User: How can a nanobody grip a site that mixes charged helices, a few hydrophobic side chains and a loop rich in hydrogen-bonding groups? The target is a helix-turn-helix protein from Clostridium magnum.

Target sequence: MIENNLKKYRKRLSITQQMIANELGVTKQYISKIERGEDTPNIDLCYRIKKYFENSAFEKSNGTQCINLKIEDLFYETNDVDIMNI

Starting nanobody: EVQLVESGGGVVQPGGSLRLSCAASGSNGNYLIMAWYRQAPGKQRELVALIFNSGSTESADSVKGRFTISRVNAKDTVYLQMNSLRPEDTALYYCYMLRIVRGEFVDYWGQGTLVTVSS

Predicted starting complex, target first:
């Protein structure tokens, strides 16, 4: 089961769901599904989200701050909780 | 080490104005956000206004048109200009800074400056 920290990082960077949707060429509704754990993006999309967040931090800090995200900071596997809930 | 020192709080009548100041040291102008938060007695701390290092600003709907965040050339001092003050603006006002240090978000808080709006 793949869980995520997308909402956490999005809010820390002051990014809206619509901004992510525009960047990725998807709907805001799809971003909302991802954040609720109802869908998991493919690996290409995961890397594009990571890059978008990294670029946003760099630009919003006027080039003074770099966040080095790993995919695992955004999307990570868990086995115990979701198995018990199915 | 980052330190944030607020000043400018006080007692003012409704409709009055105050300007809060926050002096940051130790960041060398390297931050993502500086902001003002406030906490009224019995309430949760809430964002009032923020400024990104890049210069763009945002403010809470409850203070739009009345409060303005700004900063000096060196980017390490921020102000909150508070106009048309109301009794509900009475709170402890905190300076806040968000940095990324070694790839992690780090929050810094001042100790707060008290604003009292009373007739």
């Amino acid at each position: 089961m793949i869980e995520n920290n997308l909402k956490k990082y999005r809010k820390r960077l002051s990014i809206t769901q619509q901004m992510i949707a525009n960047e990725l060429g998807v709907t805001k509704q799809y971003i909302s599904k991802i954040e609720r754990g109802e869908d998991t993006p493919n690996i290409d999309l995961c890397y594009r989200i990571k890059k978008y967040f990294e670029n946003s931090a760099f630009e919003k800090s006027n080039g003074t701050q770099c966040i080095n995200l790993k995919i695992e900071d955004l999307f990570y596997e868990t086995n115990d909780v979701d198995i018990m809930n199915i | 080490e980052v330190q944030l020192v607020e000043s400018g709080g006080g007692v003012v009548q409704p409709g009055g104005s105050l300007r809060l100041s926050c002096a940051a040291s130790g960041s060398n102008g390297n931050y993502l956000i500086m902001a003002w938060y406030r906490q009224a007695p019995g309430k949760q701390r809430e964002l009032v206004a923020l400024i990104f290092n890049s210069g763009s600003t945002e403010s809470a709907d409850s203070v739009k048109g009345r409060f303005t965040i700004s900063r000096v050339n060196a980017k390490d001092t921020v102000y909150l200009q508070m106009n048309s003050l109301r009794p509900e603006d009475t709170a402890l006002y905190y300076c806040y800074m968000l940095r990324i240090v070694r790839g992690e978000f780090v929050d810094y808080w001042g100790q707060g400056t008290l604003v009292t709006v009373s007739s």

Advisor: It has to cover nonpolar surface while finding partners for the polar groups it buries. Every structure and binding verdict here comes from computation, with no measurement behind it. Numbering runs sequentially along each chain, without an antibody scheme.

User: What do R99I and G103N in the binder's CDR3 do?

Advisor: The modelled interface improves, and this variant becomes the parent sequence. G103 only grazes target C66 and I67, whereas asparagine rests against target N68 and hydrogen-bonds to its backbone. Position 99 skims target Q65 either way. The new bond may explain the gain, but neither substitution is tested alone.

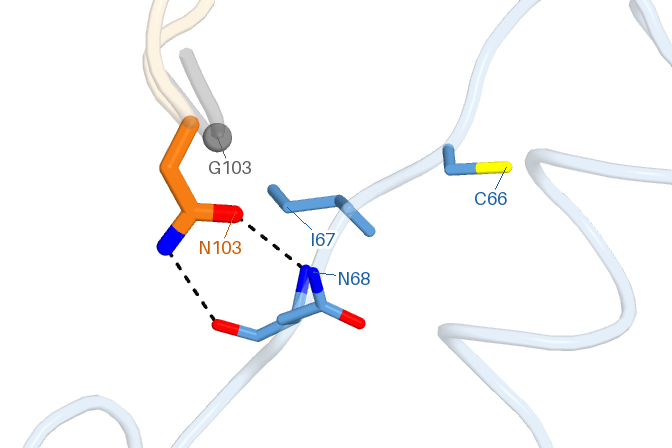
G103N near target C66, I67 and N68, with the old side chain gray, the new one orange and target residues blue. Only one of the repeated predictions is pictured each time, with dashes for its possible hydrogen bonds; the text goes by what most predictions agree on, which may be fewer bonds.

User: What about S54R in CDR2?

Advisor: It is predicted to be harmless but no better, so serine stays. Arginine keeps the backbone pairing with target K60 but lacks serine's side-chain bond to it. Binder N53 also loses its bonds to target S61 and T64, at no apparent cost.

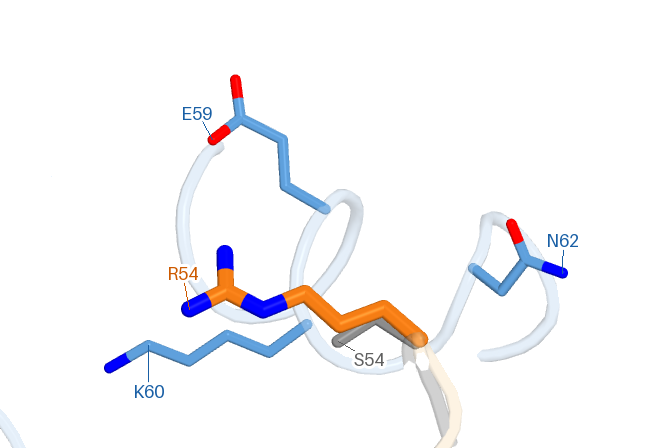
S54R beside target E59, K60 and N62.

User: And L32Y in CDR1 with I100L in CDR3?

Advisor: The pair underperforms in silico. Tyrosine adds a hydrogen bond to the target's L13 backbone, and L100 trades target C66 for L13. However, binder N53 loses its bonds to target K60 and S61, and binder N30 leaves target T64. The altered shapes may displace neighboring loops.

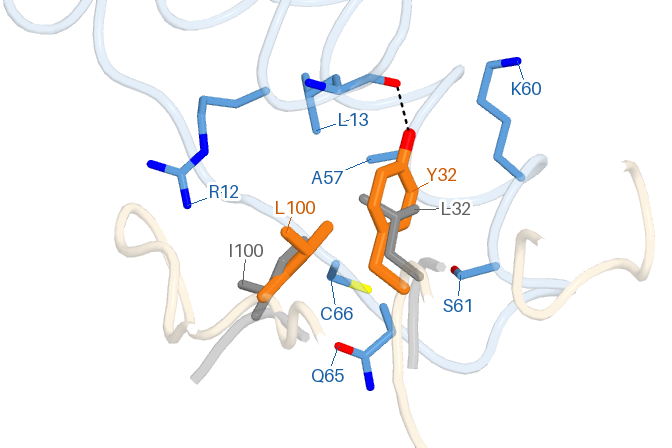
L32Y and I100L among target L13, A57, K60, S61, Q65 and C66.

User: How does I100V fare alone?

Advisor: Predicted binding is weaker. Valine retains the backbone bond to target Q65 but lies against I67 instead of Q65 and C66, while binder N53 loses its bond to target S61. Isoleucine's extra carbon probably fills this space better.

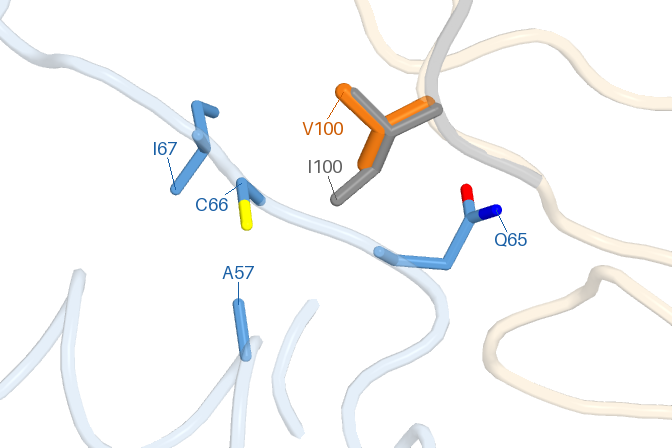
I100V with target A57, Q65, C66 and I67.

User: What happens with N53E in CDR2 plus I99V?

Advisor: The modelled interface deteriorates. N53 hydrogen-bonds to target T64 and the S61 backbone; glutamate loses those bonds, along with contact with target N62. Position 99 stays peripheral. Glutamate's side chain cannot donate a hydrogen bond as an amide can, a plausible cause, though the substitutions are not separated.

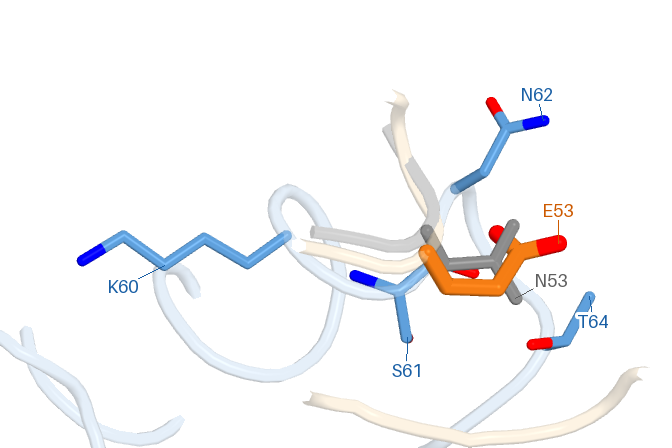
N53E facing target K60, S61, N62 and T64.

User: How about S54I with D107Y in CDR3?

Advisor: Together they are predicted to be harmful. Isoleucine spreads onto target E59 and N62, but tyrosine gives up aspartate's salt bridge to target R12, and binder N53 loses its bonds to target S61 and T64. The polar losses seem to outweigh the added packing.

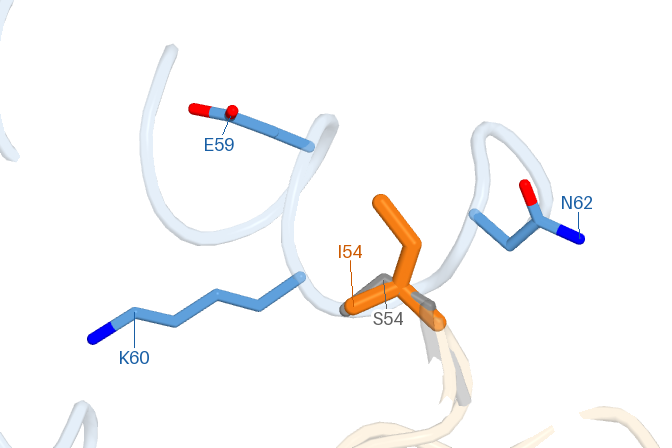
S54I alongside target E59, K60 and N62.

User: What does R102G do in CDR3?

Advisor: It is predicted to stabilize the complex and joins the parent sequence. Arginine has no lasting target contact, whereas glycine pairs backbone to backbone with target N68. Binder N103 leaves N68 to bond with target Y9 and D73. Glycine's flexibility probably permits a turn that larger residues disfavor.

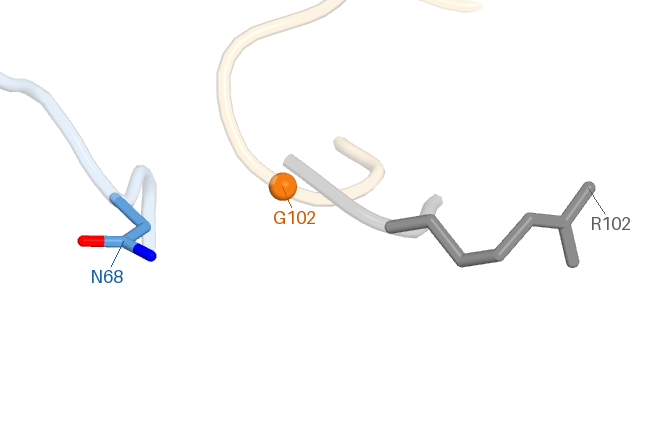
R102G next to target N68.

User: And N53R on this parent sequence?

Advisor: This variant underperforms in silico. The backbone bond to target K60 survives, but the bonds to target S61 and T64 disappear, as does binder N30's contact with T64. Arginine can donate hydrogen bonds, yet is probably too long to place them here.

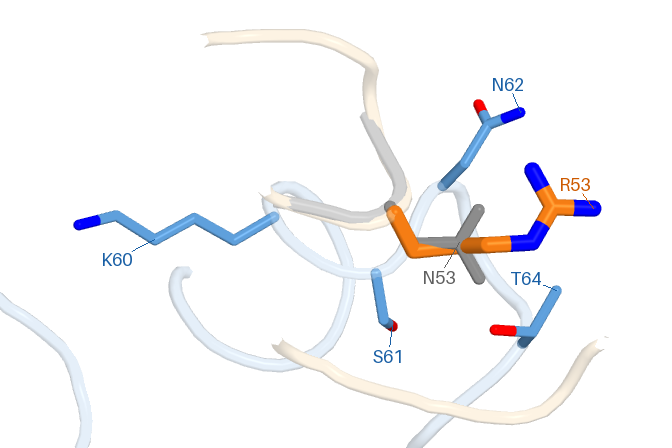
N53R near target K60, S61, N62 and T64.

User: What if Y31S in CDR1 accompanies D107Y?

Advisor: Predicted binding is far weaker. In the parent sequence, Y31 brushes target S61, T64 and Q65, and D107 pairs with target R12. The variant cannot be placed reliably on the target, so its contacts offer no explanation. Both variants containing D107Y fall behind, which suggests the salt bridge matters.

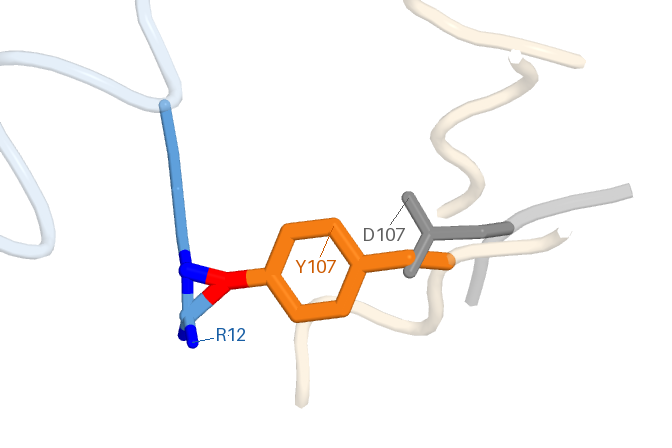
D107Y with target R12.

User: What comes of F52E in CDR2 and L98Y in CDR3?

Advisor: The modelled interface deteriorates sharply. F52 lies against target S14 and K60; glutamate forms a salt bridge with K60 but abandons S14. Y98 gains packing against target R12 and L13, while binder N53 and S54 lose side-chain bonds to target T64 and K60, respectively. Covering lysine's hydrocarbon stem may matter more than matching its charge, although tyrosine could share the blame.

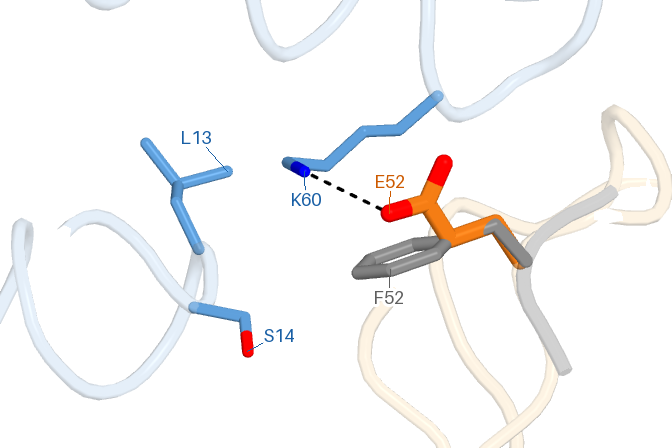
F52E beside target L13, S14 and K60.

User: And N53R combined with L50I in CDR2?

Advisor: They are predicted to destabilize the complex greatly. R53 again lacks the bonds to target S61 and T64, and binder G102 and N103 lose their backbone bonds to target N68 and Y9. N53R alone costs less, implicating L50I, though either residue at 50 only grazes target S14, leaving the mechanism unclear.

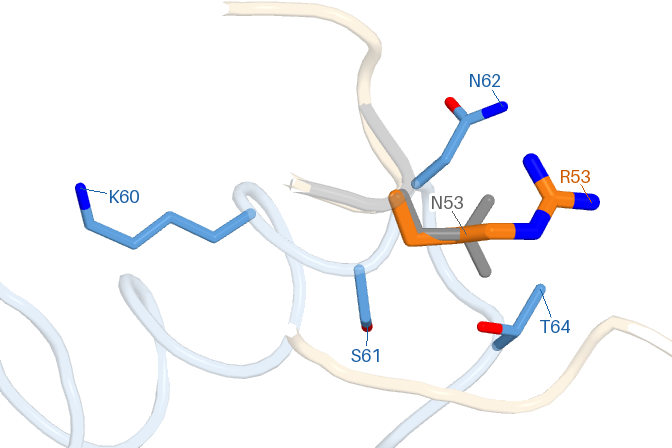
N53R, in the L50I variant, near target K60, S61, N62 and T64.

User: How does S54R behave with G102 present?

Advisor: Predicted binding is essentially unchanged, and the parent sequence stands. Arginine now forms a salt bridge with target E59, but serine's side-chain bond to target K60 goes, as does binder N53's bond to target S61. These changes may cancel.

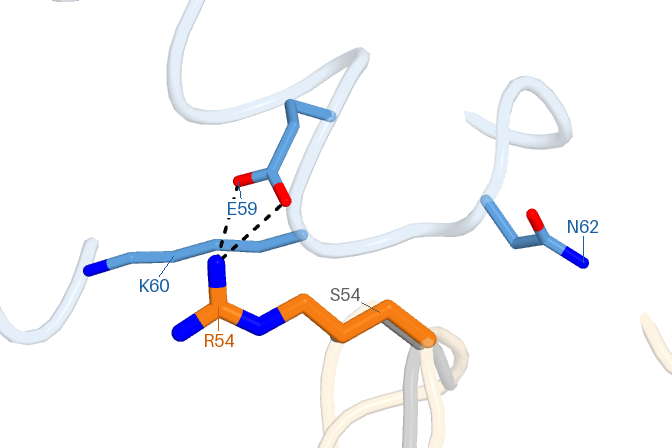
S54R, with G102 present, beside target E59, K60 and N62.

User: What about N53L?

Advisor: Leucine is predicted to be harmful. Similar in size to asparagine, it touches target S61 and T64 and gains a backbone bond to N62, but its side chain cannot hydrogen-bond. Binder G102 also loses its pairing with target N68. Size alone appears insufficient.

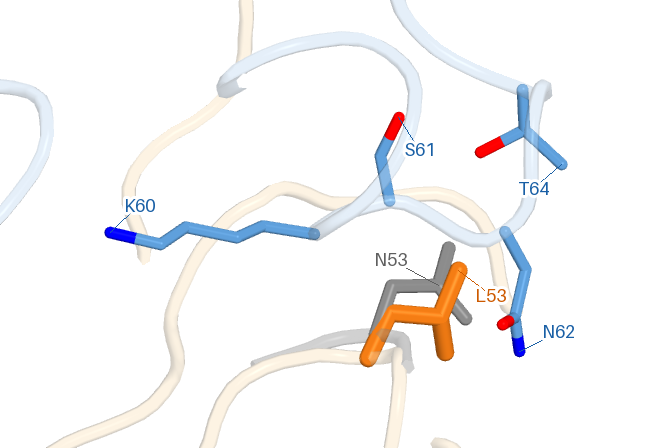
N53L among target K60, S61, N62 and T64.

User: And N30L in CDR1 with S54E?

Advisor: The modelled interface holds level, so neither is kept. Leucine contacts target T64 as asparagine does. Glutamate reaches target E59 and N62 and preserves the backbone pairing with K60, which may explain why position 54 accepts either charge.

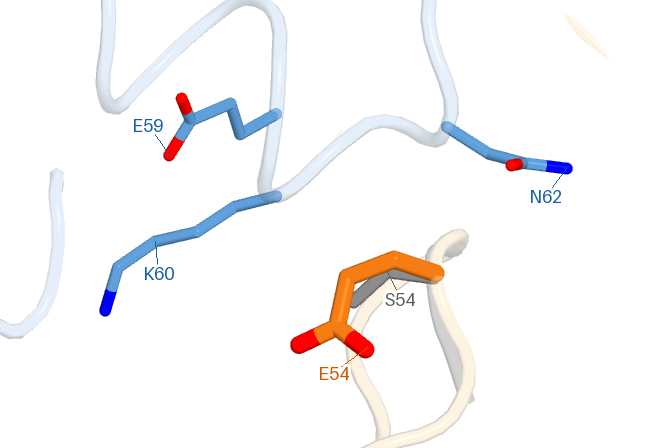
S54E next to target E59, K60 and N62.

User: How do N53Y and G102L fare?

Advisor: They underperform in silico. Tyrosine covers target S61, N62 and T64 without asparagine's side-chain bonds. L102 loses the pairing with target N68, and binder N103 loses its bonds to target Y9 and D73. Either substitution could be responsible.

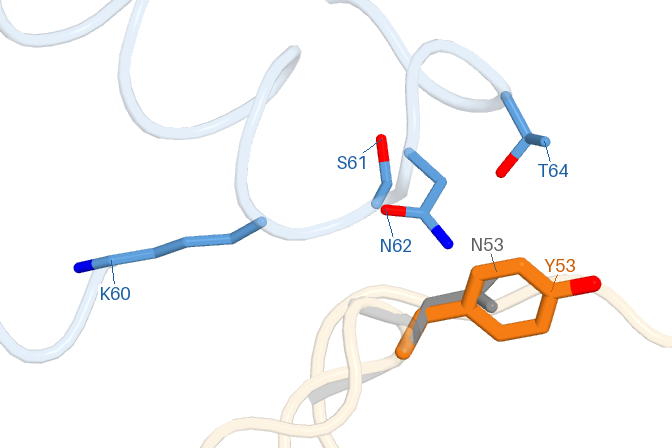
N53Y facing target K60, S61, N62 and T64.

User: What about G29H and L32T in CDR1?

Advisor: Predicted binding is much weaker. Histidine loses glycine's faint contact with target T64. Threonine hydrogen-bonds to target Q65 but gives up leucine's packing against K60 and S61, and binder S54 loses its side-chain bond to K60. Lost nonpolar cover or reduced loop flexibility could explain it.

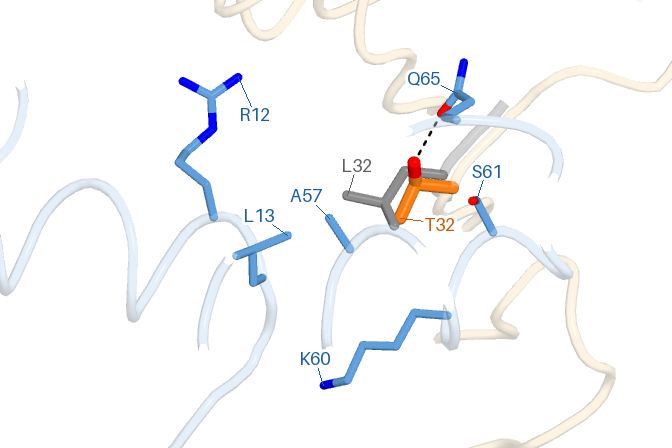
L32T amid target R12, L13, A57, K60, S61 and Q65.

User: Which design is best overall?

Advisor: The one carrying R99I, R102G and G103N, which far outperforms the start in silico and has a confidently predicted interface.

Final sequence: EVQLVESGGGVVQPGGSLRLSCAASGSNGNYLIMAWYRQAPGKQRELVALIFNSGSTESADSVKGRFTISRVNAKDTVYLQMNSLRPEDTALYYCYMLIIVGNEFVDYWGQGTLVTVSS

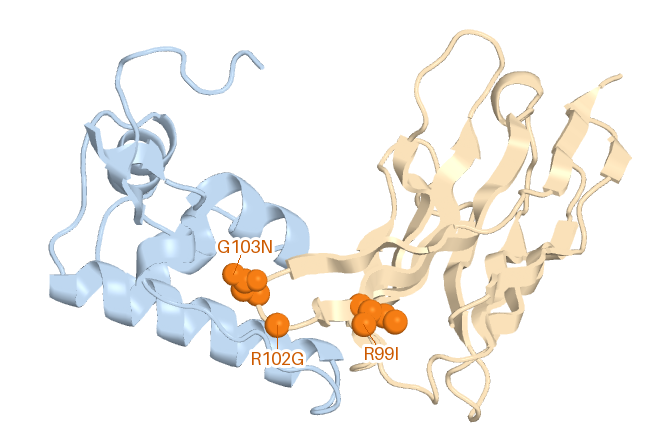
The whole final complex, with the target pale blue, the binder pale orange and side chains that differ from the start as orange spheres.

User: What does this target want from a binder?

Advisor: The predictions favor hydrogen bonds along the target's K60 to N68 stretch, flanked by nonpolar packing. Binder position 53 does best with asparagine's short amide, while 54 pairs through its backbone and tolerates serine, arginine or glutamate. Binder L32 and F52 cover target K60.

In CDR3, they favor isoleucine at 100 against target Q65 and I67, glycine at 102 for backbone pairing, and asparagine at 103 toward target D73. Binder F105, never varied, lays its ring against target Y9, R12, L13 and I67, and the acidic E104 and D107 pair with target K8 and R12.

They argue against replacing N53 or shortening I100 and, less directly because the evidence comes from paired substitutions, against polar replacements at 32 and 52, bulk at 102 or losing the acid at 107. A new contact is seldom predicted to help when it disrupts the CDR2 hydrogen bonds.